The target is dUTP diphosphatase from the Patescibacteria group.

Target sequence: MHVDIRRIDTELSLPEYKTEGAVAMDCAARVDTVIPARGIAYVPLNIGVKPPKGYTVIMAARSSLHKKGLLLPNAIGIFDEDFSGDDDEYHAVVYNFTDAEVTVARGDRITQIIVLPFDRVTWNEVATHGVATRGGFGSTGV

Starting nanobody, numbered sequentially along the chain: QVQLVESGGGLVQVGGSLRLSCVVSGSIFGDAIIGWYRQAPGKRREMVADITNAGSTYYAGSVKGRFTISRDNAKKTSYLQMNNVKPEDTGVYYCRLFSGGTYWGQGTQVTVSS

A model of the two together, with the target as the first chain:
């Protein structure tokens, strides 16, 4: 499907799938960002995405982020479908779990994004589901 | 409660210089990314420059080499030094603060005259 994307710095490449089987695309830091020891910083990711209605963008760490001494304190980013204005840039919040300063350089790929469909729900509250457990907690014939 | 107040706008001759200031009140300055944006009449607001908490900077191509963004964390203030100004630099200049959310100032007018 086609998805509108805007770059702030057009000298940095658009996100792309690296392999035919890739489900997510890496995001690169727009500028050098210094994360203090045991501290938090926001890394601007150069892009804003406008998915079609009924789709969201999920952002997660790349599998190698922990090797830099960083993690995402919010675990994942969930971007509302209307977070797509001309002033809206994706950022990664990062936490440095080491005792030394860490630098994310411009062009470093620290997160990845996937575009997913979602449904808005309305609740139908029930007192019970009326279904017995499938017996997954230590129930055996022995 | 975060407030941003821009100042230093006014009339400047082509090739001249002007320094804008943005004073931030409230508790969220130190980890914020500070940006300067501008809006010319009839055009979209565009990024001019931003600066991270550690002092790393980015400049739009149209201002690179002419404008300098800086910050003074002790004064909770960002500066935009505008040198060698051109007629296309005319517009309202907005200070922007990002720290998990976005805050805007009310803007300061810059008018470049021949």
């Amino acid at each position: 499907m086609h998805v509108d994307i805007r770059r702030i710095d057009t000298e940095l490449s658009l996100p792309e799938y690296k392999t035919e089987g890739a489900v997510a695309m890496d995001c690169a830091a727009r500028v050098d960002t210094v994360i203090p020891a045991r501290g938090i910083a926001y890394v601007p990711l150069n892009i804003g995405v406008k998915p079609p209605k009924g789709y969201t963008v999920i952002m997660a760490a790349r599998s190698s982020l922990h090797k830099k001494g960083l993690l995402l304190p919010n675990a994942i980013g969930i971007f509302d479908e209307d977070f797509s204005g001309d002033d809206d840039e994706y950022h990664a919040v990062v936490y440095n779990f080491t005792d030394a300063e860490v630098t994310v350089a411009r062009g470093d790929r620290i997160t990845q994004i996937i575009v997913l469909p979602f449904d808005r729900v309305t609740w139908n509250e029930v007192a019970t589901h009326g279904v017995a457990t499938r017996g997954g907690f230590g129930s055996t014939g022995v | 409660q975060v407030q941003l107040v821009e100042s230093g706008g006014g009339l400047v001759q082509v090739g001249g210089s002007l320094r804008l200031s943005c004073v931030v009140s409230g508790s969220i300055f130190g980890d914020a990314i500070i940006g300067w944006y501008r809006q010319a009449p009839g055009k979209r607001r565009e990024m001019v420059a931003d600066i991270t908490n550690a002092g790393s900077t980015y400049y739009a191509g149209s201002v690179k080499g002419r404008f300098t963004i800086s910050r003074d964390n002790a004064k909770k203030t960002s500066y935009l030094q505008m040198n060698n100004v051109k007629p296309e630099d005319t517009g309202v200049y907005y200070c922007r603060l990002f720290s998990g959310g976005t805050y805007w100032g009310q803007g300061t007018q810059v008018t470049v005259s021949s």

Every structure and outcome here comes from comparing computed predictions, and none is measured.

## Round 1: I28D and F98I

Q: Binder I28, in CDR1, has no consistent target contact, while F98, in CDR3, rests against target Y42 and H91. Is I28D with F98I a predicted gain, loss, or wash?

A: A loss, so the starting nanobody remains the working design. The variant cannot be placed confidently on the target. Removing an aromatic ring from beside two target rings is a plausible cause, though I28D may contribute.

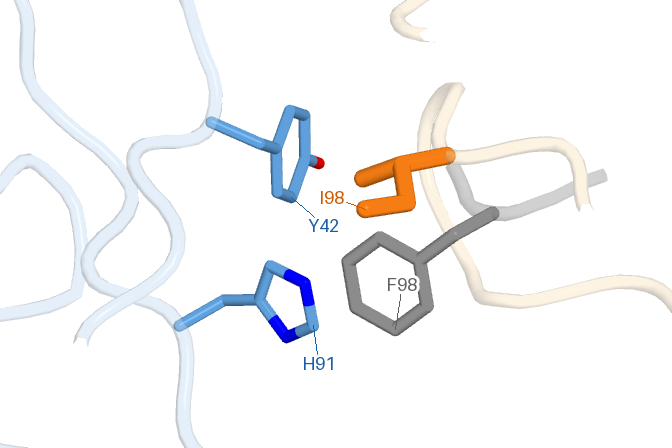
Binder F98I beside target Y42 and H91, with the old side chain gray, the new one orange and target residues blue. Each close-up shows one of several predicted models, with close polar atoms joined by dashes; only those that persist from model to model count as bonds in the text.

## Round 2: F98I and G100P

Q: Binder F98 lies against target Y42 and H91, and binder G100 grazes that same tyrosine. Is the predicted effect of F98I with G100P on affinity positive, negative, or null?

A: Negative, and the pair is dropped. Again no reliable pose emerges. The shared F98I is the natural suspect, but proline also restricts the loop's backbone.

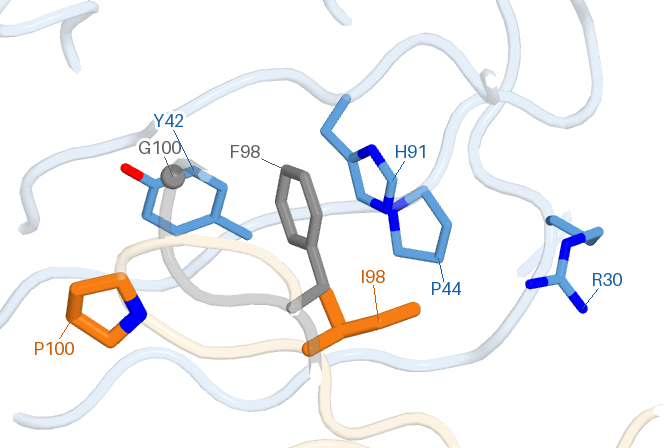
Binder F98I and G100P with target R30, Y42, P44 and H91.

## Round 3: S56K and S99A

Q: In CDR2, binder S56 sits against target D32 and hydrogen-bonds to its backbone. In CDR3, S99 brushes target Y42. Do S56K and S99A damage the interface?

A: Yes, predicted binding suffers badly, and neither is kept. Both remove a small hydroxyl side chain, but without a trustworthy pose, contacts cannot tell us which matters.

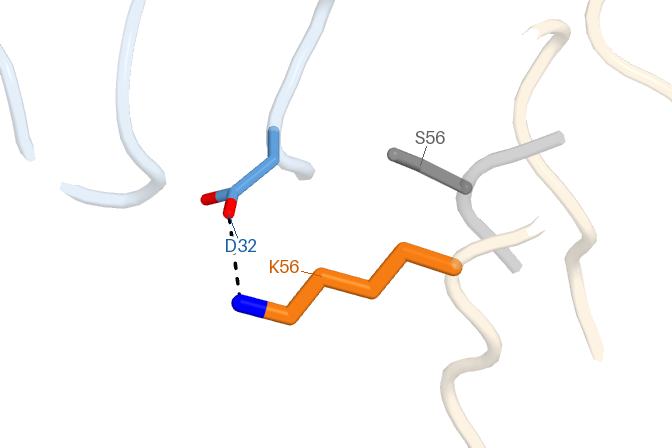
Binder S56K beside target D32.

## Round 4: I33A and F98I

Q: Binder I33, in CDR1, leans on target Y42 and P44, and binder F98 meets target Y42 and H91. If the binder carried I33A and F98I, would binding get stronger?

A: No, it is predicted to weaken greatly, so the working design stands. The pose is uncertain. Trimming two hydrophobic side chains may leave the patch around target Y42 poorly covered.

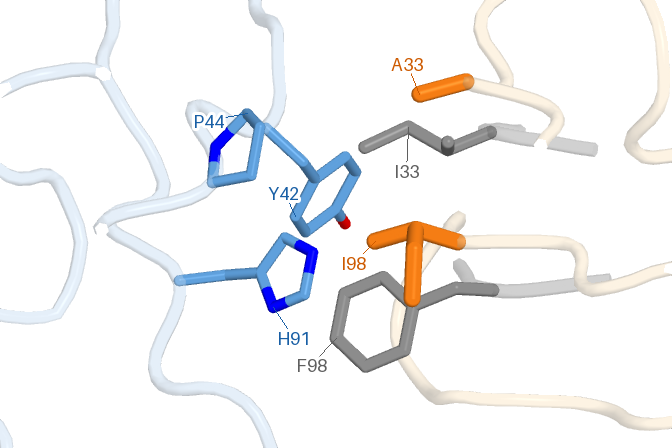
Binder I33A and F98I with target Y42, P44 and H91.

## Round 5: I33L and S56K

Q: Binder I33 contacts target Y42 and P44, and binder S56 bonds to the backbone of target D32. How does I33L with S56K rate: helps, hurts, or neutral?

A: Neutral in the prediction, and the pair is not adopted. The pose shifts, putting L33 against target V31 and giving K56 a salt bridge to target D32. Elsewhere, binder A54 leaves target V34, and binder R44 approaches the like-charged target R6, so gains and losses may cancel. Since lysine is tolerated here, S99A looks more suspect in round 3.

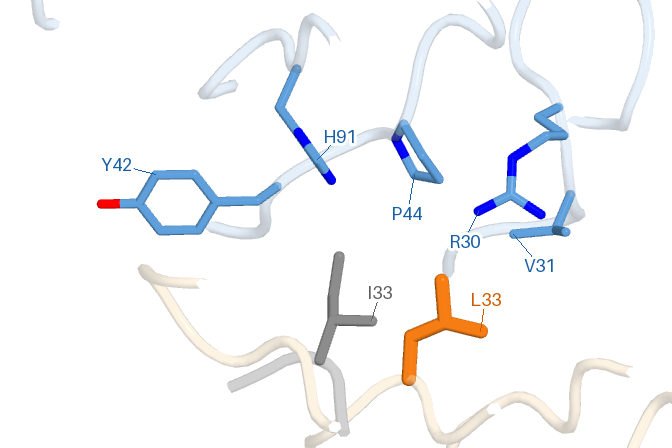
Binder I33L among target R30, V31, Y42, P44 and H91.

## Round 6: N53Y and S56Y

Q: In CDR2, binder N53 lightly touches target V34, I40 and A41, while S56 holds the backbone of target D32. Will N53Y and S56Y let the binder engage more strongly?

A: No, the prediction is for much weaker engagement, and both are discarded. No dependable pose is available, but two bulky rings may crowd a loop that lies close to the target.

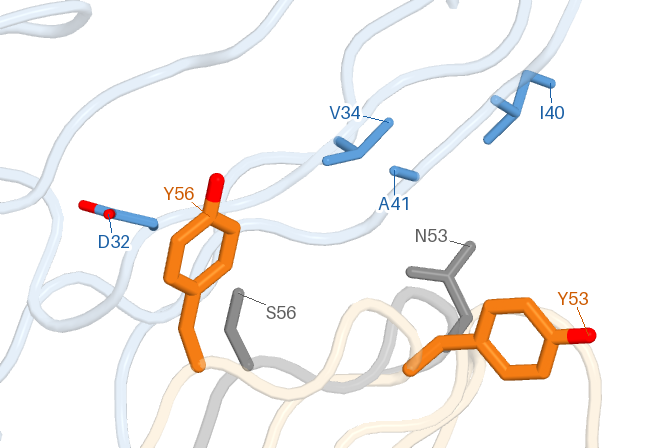
Binder N53Y and S56Y with target D32, V34, I40 and A41.

## Round 7: I33Q and F98T

Q: Between them, binder I33 and F98 cover target Y42, P44 and H91. A quick check on I33Q with F98T: gain, loss, or wash?

A: A large predicted loss, leaving the working design unchanged. The binder's placement is unresolved. Polar side chains plausibly make poor substitutes against these target rings, although the two effects cannot be separated.

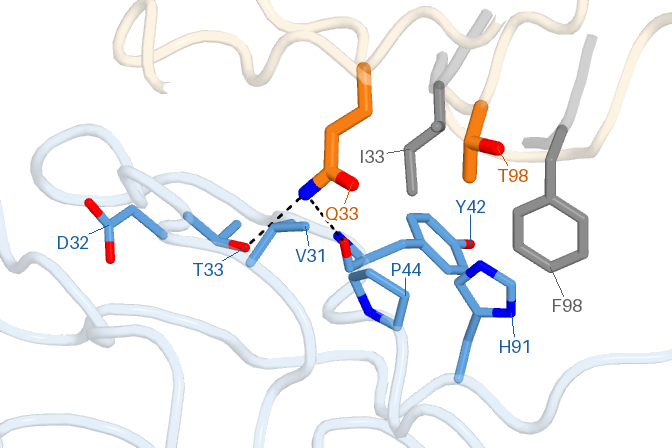
Binder I33Q and F98T with target V31, D32, T33, Y42, P44 and H91.

## Round 8: A54I and R96N

Q: Binder A54, in CDR2, touches target V34, and R96, in CDR3, hydrogen-bonds to the backbone of target D87. Is the computed effect of A54I with R96N positive, negative, or null?

A: Strongly negative, so neither stays. There is no convincing pose to inspect. Isoleucine may be too bulky, or asparagine too short to reach where arginine does.

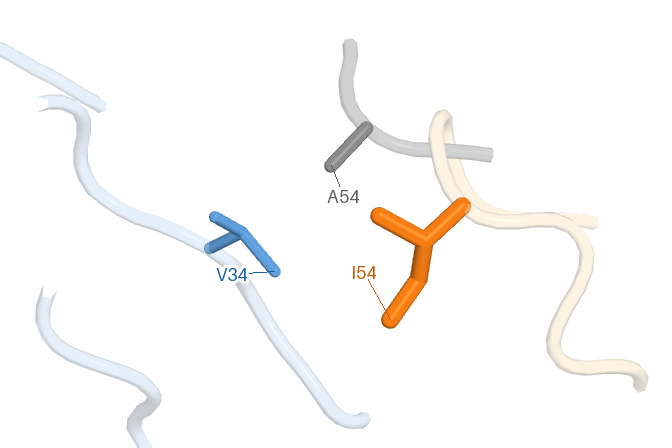
Binder A54I beside target V34.

## Round 9: T57E and Y58E

Q: In CDR2, binder T57 skims target V31. Its neighbour Y58 lies across target I8, D9 and V31 and hydrogen-bonds to the I8 backbone. Do T57E and Y58E harm the interface?

A: Yes, binding is expected to suffer greatly, and the pair is set aside. The pose is unreliable. Likely costs include losing the tyrosine ring and bringing two negative charges toward target D9.

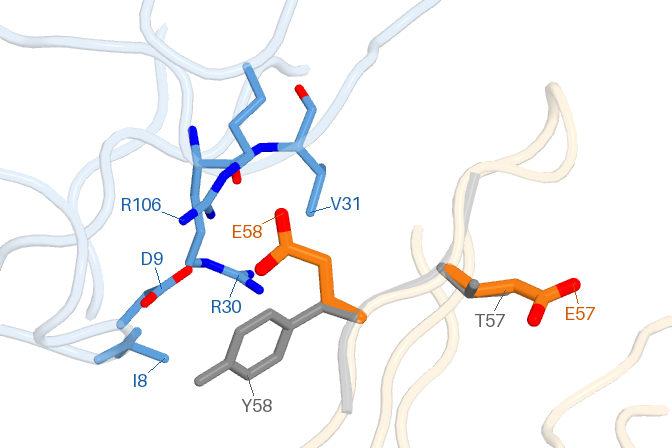
Binder T57E and Y58E, laid onto the working design's pose, with target I8, D9, R30, V31 and R106.

## Round 10: A32G and T52S

Q: Binder A32, in CDR1, makes no lasting contact, and T52, in CDR2, only grazes target V31, D32 and T33. With A32G and T52S, would binding get stronger?

A: Yes, predicted binding gets much stronger, and both join the working design. S52 settles against target V31 and hydrogen-bonds to the backbone of target D32. Binder N53 now rests on target V34, and binder A54 moves from there to target D32 and T33, while binder I33 loses target Y42.

Removing threonine's methyl group may let CDR2 sit closer. G32 still has no regular partner, but could help indirectly through loop shape.

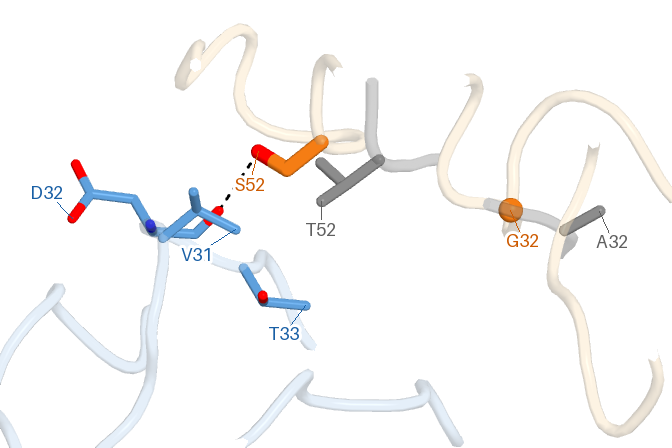
Binder A32G and T52S with target V31, D32 and T33.

## Round 11: N53G and T57D

Q: Binder N53 now nestles against target V34 and hydrogen-bonds to its backbone, while T57 just reaches target V31. Rate N53G with T57D: helps, hurts, or neutral?

A: It hurts predicted binding considerably and is not kept. G53 loses steady contact, D57 remains marginal, and binder D50 ends up near the like-charged target E89. Losing the asparagine's hold seems the simplest explanation, though the added acid may also cost something.

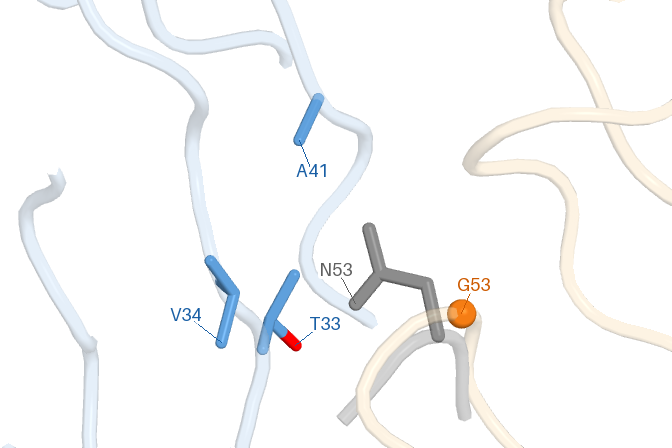
Binder N53G with target T33, V34 and A41.

## Round 12: A54G and S99A

Q: Binder A54 fits against target D32 and T33, and binder S99 has a glancing contact with target Y42. Will A54G and S99A make the binder engage more strongly?

A: No, far less strongly in the model, so both are dropped. A99 gains packing against target Y42, but G54 only brushes target V34. Binder S52 and S56 lose their packing on target V31, as does N53 on target V34. A loosened CDR2 may outweigh the new CDR3 contact, although S99A could share the blame.

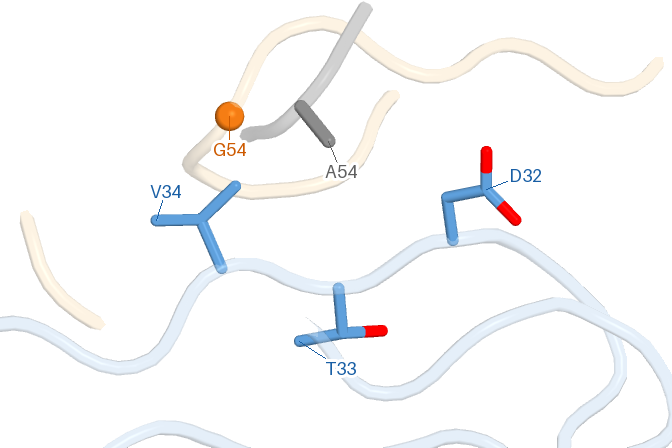
Binder A54G with target D32, T33 and V34.

## Round 13: D31N and F98Y

Q: Binder D31, in CDR1, has no stable partner, and F98 sits on target Y42 and H91. Is D31N with F98Y a gain, loss, or wash?

A: A predicted gain, and both enter the working design. N31 lies against target A41 and Y42, with a backbone-to-backbone hydrogen bond to the latter. Y98 keeps the phenylalanine's partners, and binder S99 closes on target Y42, while binder I33 eases off target P44.

Fuller coverage of target Y42 may explain the gain. A backbone bond needs no particular side chain, however, so asparagine cannot simply take the credit.

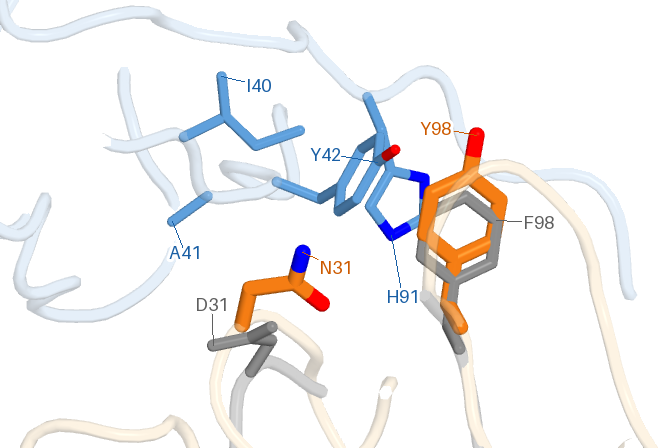
Binder D31N and F98Y with target I40, A41, Y42 and H91.

## Round 14: N31I and I33T

Q: Binder N31 holds target A41 and Y42, while binder I33 now only skims target R30, V31, P44 and H91. Is the modelled effect of N31I with I33T on affinity positive, negative, or null?

A: Roughly null, and the working design stays. I31 contacts target P36 and A41, with backbone hydrogen bonds to target I40 and Y42, and T33 meets target P44. These gains may be offset as binder R96 loses its bond to target D87 and binder S99 loses its packing on target Y42.

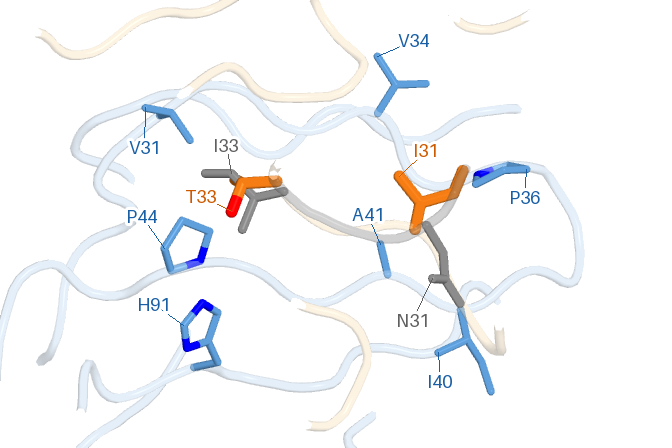
Binder N31I and I33T with target residues including P36, I40, A41 and P44.

## Round 15: D50L and Y98A

Q: Binder D50, in CDR2, forms a salt bridge with target R30 but sits near target E89. Binder Y98 covers target Y42 and H91. Do D50L and Y98A damage the interface?

A: Yes, predicted binding falls sharply, and neither is retained. No pose is well supported. Leucine would remove the repulsion but also the salt bridge, and alanine gives up the ring, so either could be responsible.

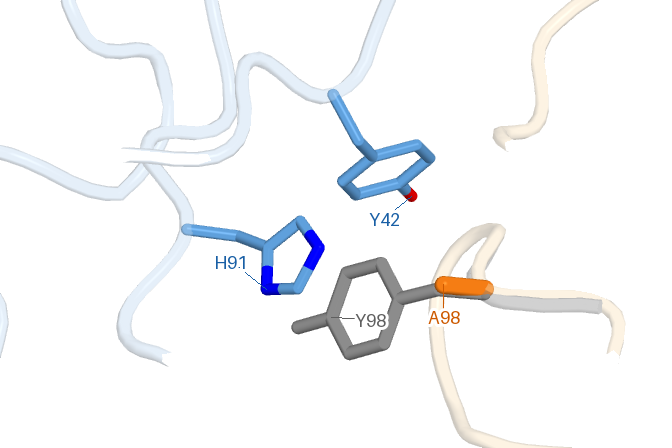
Binder Y98A, laid onto the working design's pose, with target Y42 and H91.

## Round 16: Y58K and Y98L

Q: Binder Y58 rests on target I8 and D9 and bonds to the I8 backbone, while binder Y98 meets target Y42 and H91. If the binder carried Y58K and Y98L, would binding strengthen?

A: No, it is predicted to weaken greatly, and the pair is discarded. K58 forms salt bridges with target D9 and E11, but nears the positive target R106 and loses target I8. L98 touches target E89 and H91, giving up target Y42. Binder S56 also loses its bond to target D32. The new salt bridges apparently cannot make up for what the two rings provide.

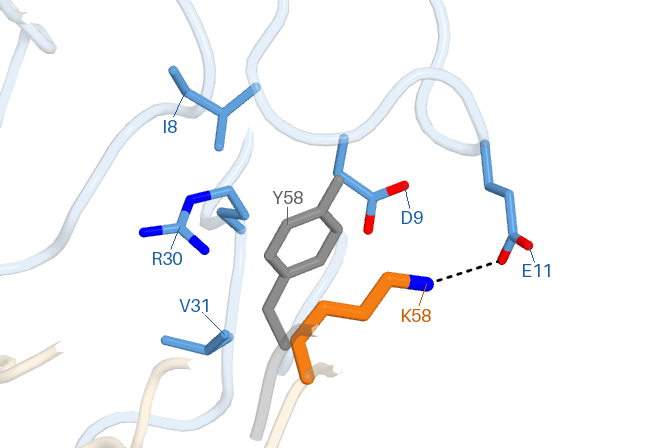
Binder Y58K with target I8, D9, E11, R30 and V31.

## Round 17: S52N and G100L

Q: Binder S52 touches target V31 and bonds to the backbone of target D32, while G100 grazes target Y42. How does S52N with G100L rate: helps, hurts, or neutral?

A: It hurts badly in the prediction, so neither carries forward. N52 keeps the hydrogen bond but loses the packing. L100 gains a backbone hydrogen bond to target Y42, yet binder N31 loses its hold on target A41 and Y42. The larger side chains may push the loops out of their close fit.

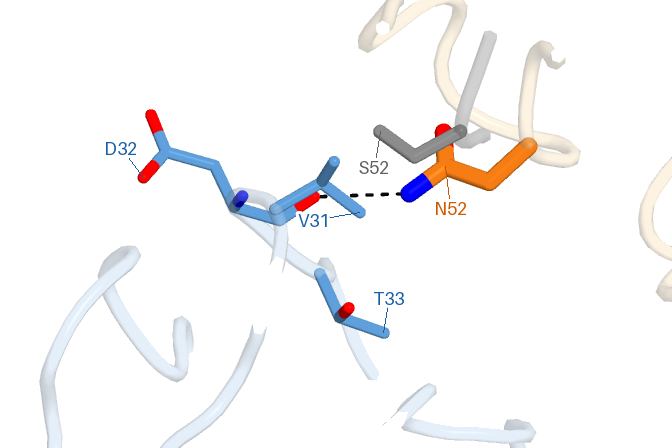
Binder S52N with target V31, D32 and T33.

## Round 18: N31D and T57Y

Q: Binder N31 contacts target A41 and Y42, and binder T57 lightly meets target V31. Will N31D and T57Y let the binder engage more strongly?

A: No, predicted binding is about the same, and the working design is retained. D31 reproduces the asparagine's contacts, including the backbone bond, and Y57 stays peripheral. This hints that F98Y matters more than D31N in round 13, though T57Y prevents a clean comparison.

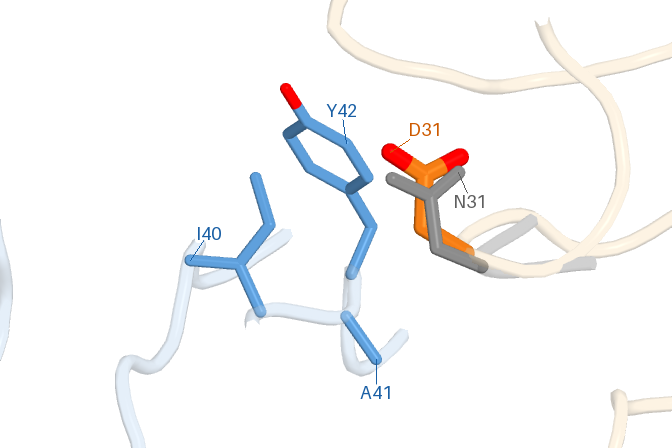
Binder N31D with target I40, A41 and Y42.

## What this target wants

The best design carries A32G and T52S from round 10, plus D31N and F98Y from round 13. It has a confidently modelled interface and is predicted to bind far better than the start.

Final sequence: QVQLVESGGGLVQVGGSLRLSCVVSGSIFGNGIIGWYRQAPGKRREMVADISNAGSTYYAGSVKGRFTISRDNAKKTSYLQMNNVKPEDTGVYYCRLYSGGTYWGQGTQVTVSS

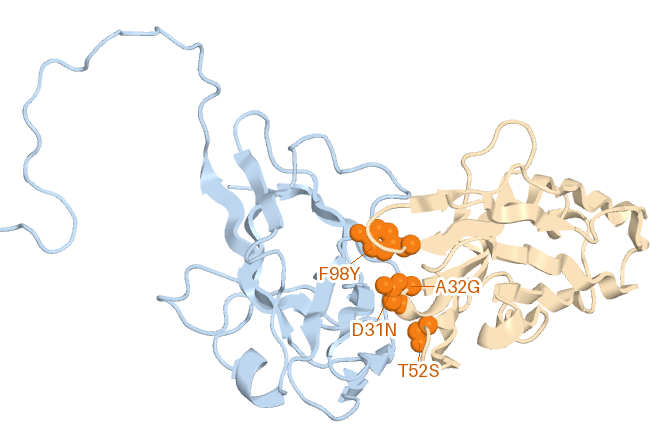
The final complex, with the target pale blue, the binder pale orange and side chains that differ from the start as orange spheres.

The predictions favor a compact CDR2 fitted along target V31 to V34. Binder S52, N53 and S56 supply small polar side chains and hydrogen bonds to the target backbone, while A54 adds close packing. On either side, they favor aromatic rings: binder Y58 against target I8 and D9, and binder Y98 against target Y42 and H91.

Charged contacts complete the modelled interface. Binder D50 pairs with target R30, framework R44 and R45 pair with target D86 and D87, and binder R96 bonds to the backbone of target D87. Framework M47 and W104 rest on target I8 and D87, respectively, though no round varies the framework.

Binder position 31 looks permissive, with asparagine, aspartate and isoleucine all able to make the backbone bond to target Y42. Binder positions 33 and 57 also allow some variation.

Because the substitutions come in pairs, single-position lessons remain inferences. Still, the predictions favor keeping the rings at binder 58 and 98 and the serine at 99, and avoiding glycine or bulky side chains at 53 and 54. They give no reward for a new salt bridge that comes at the expense of existing packing and backbone hydrogen bonds.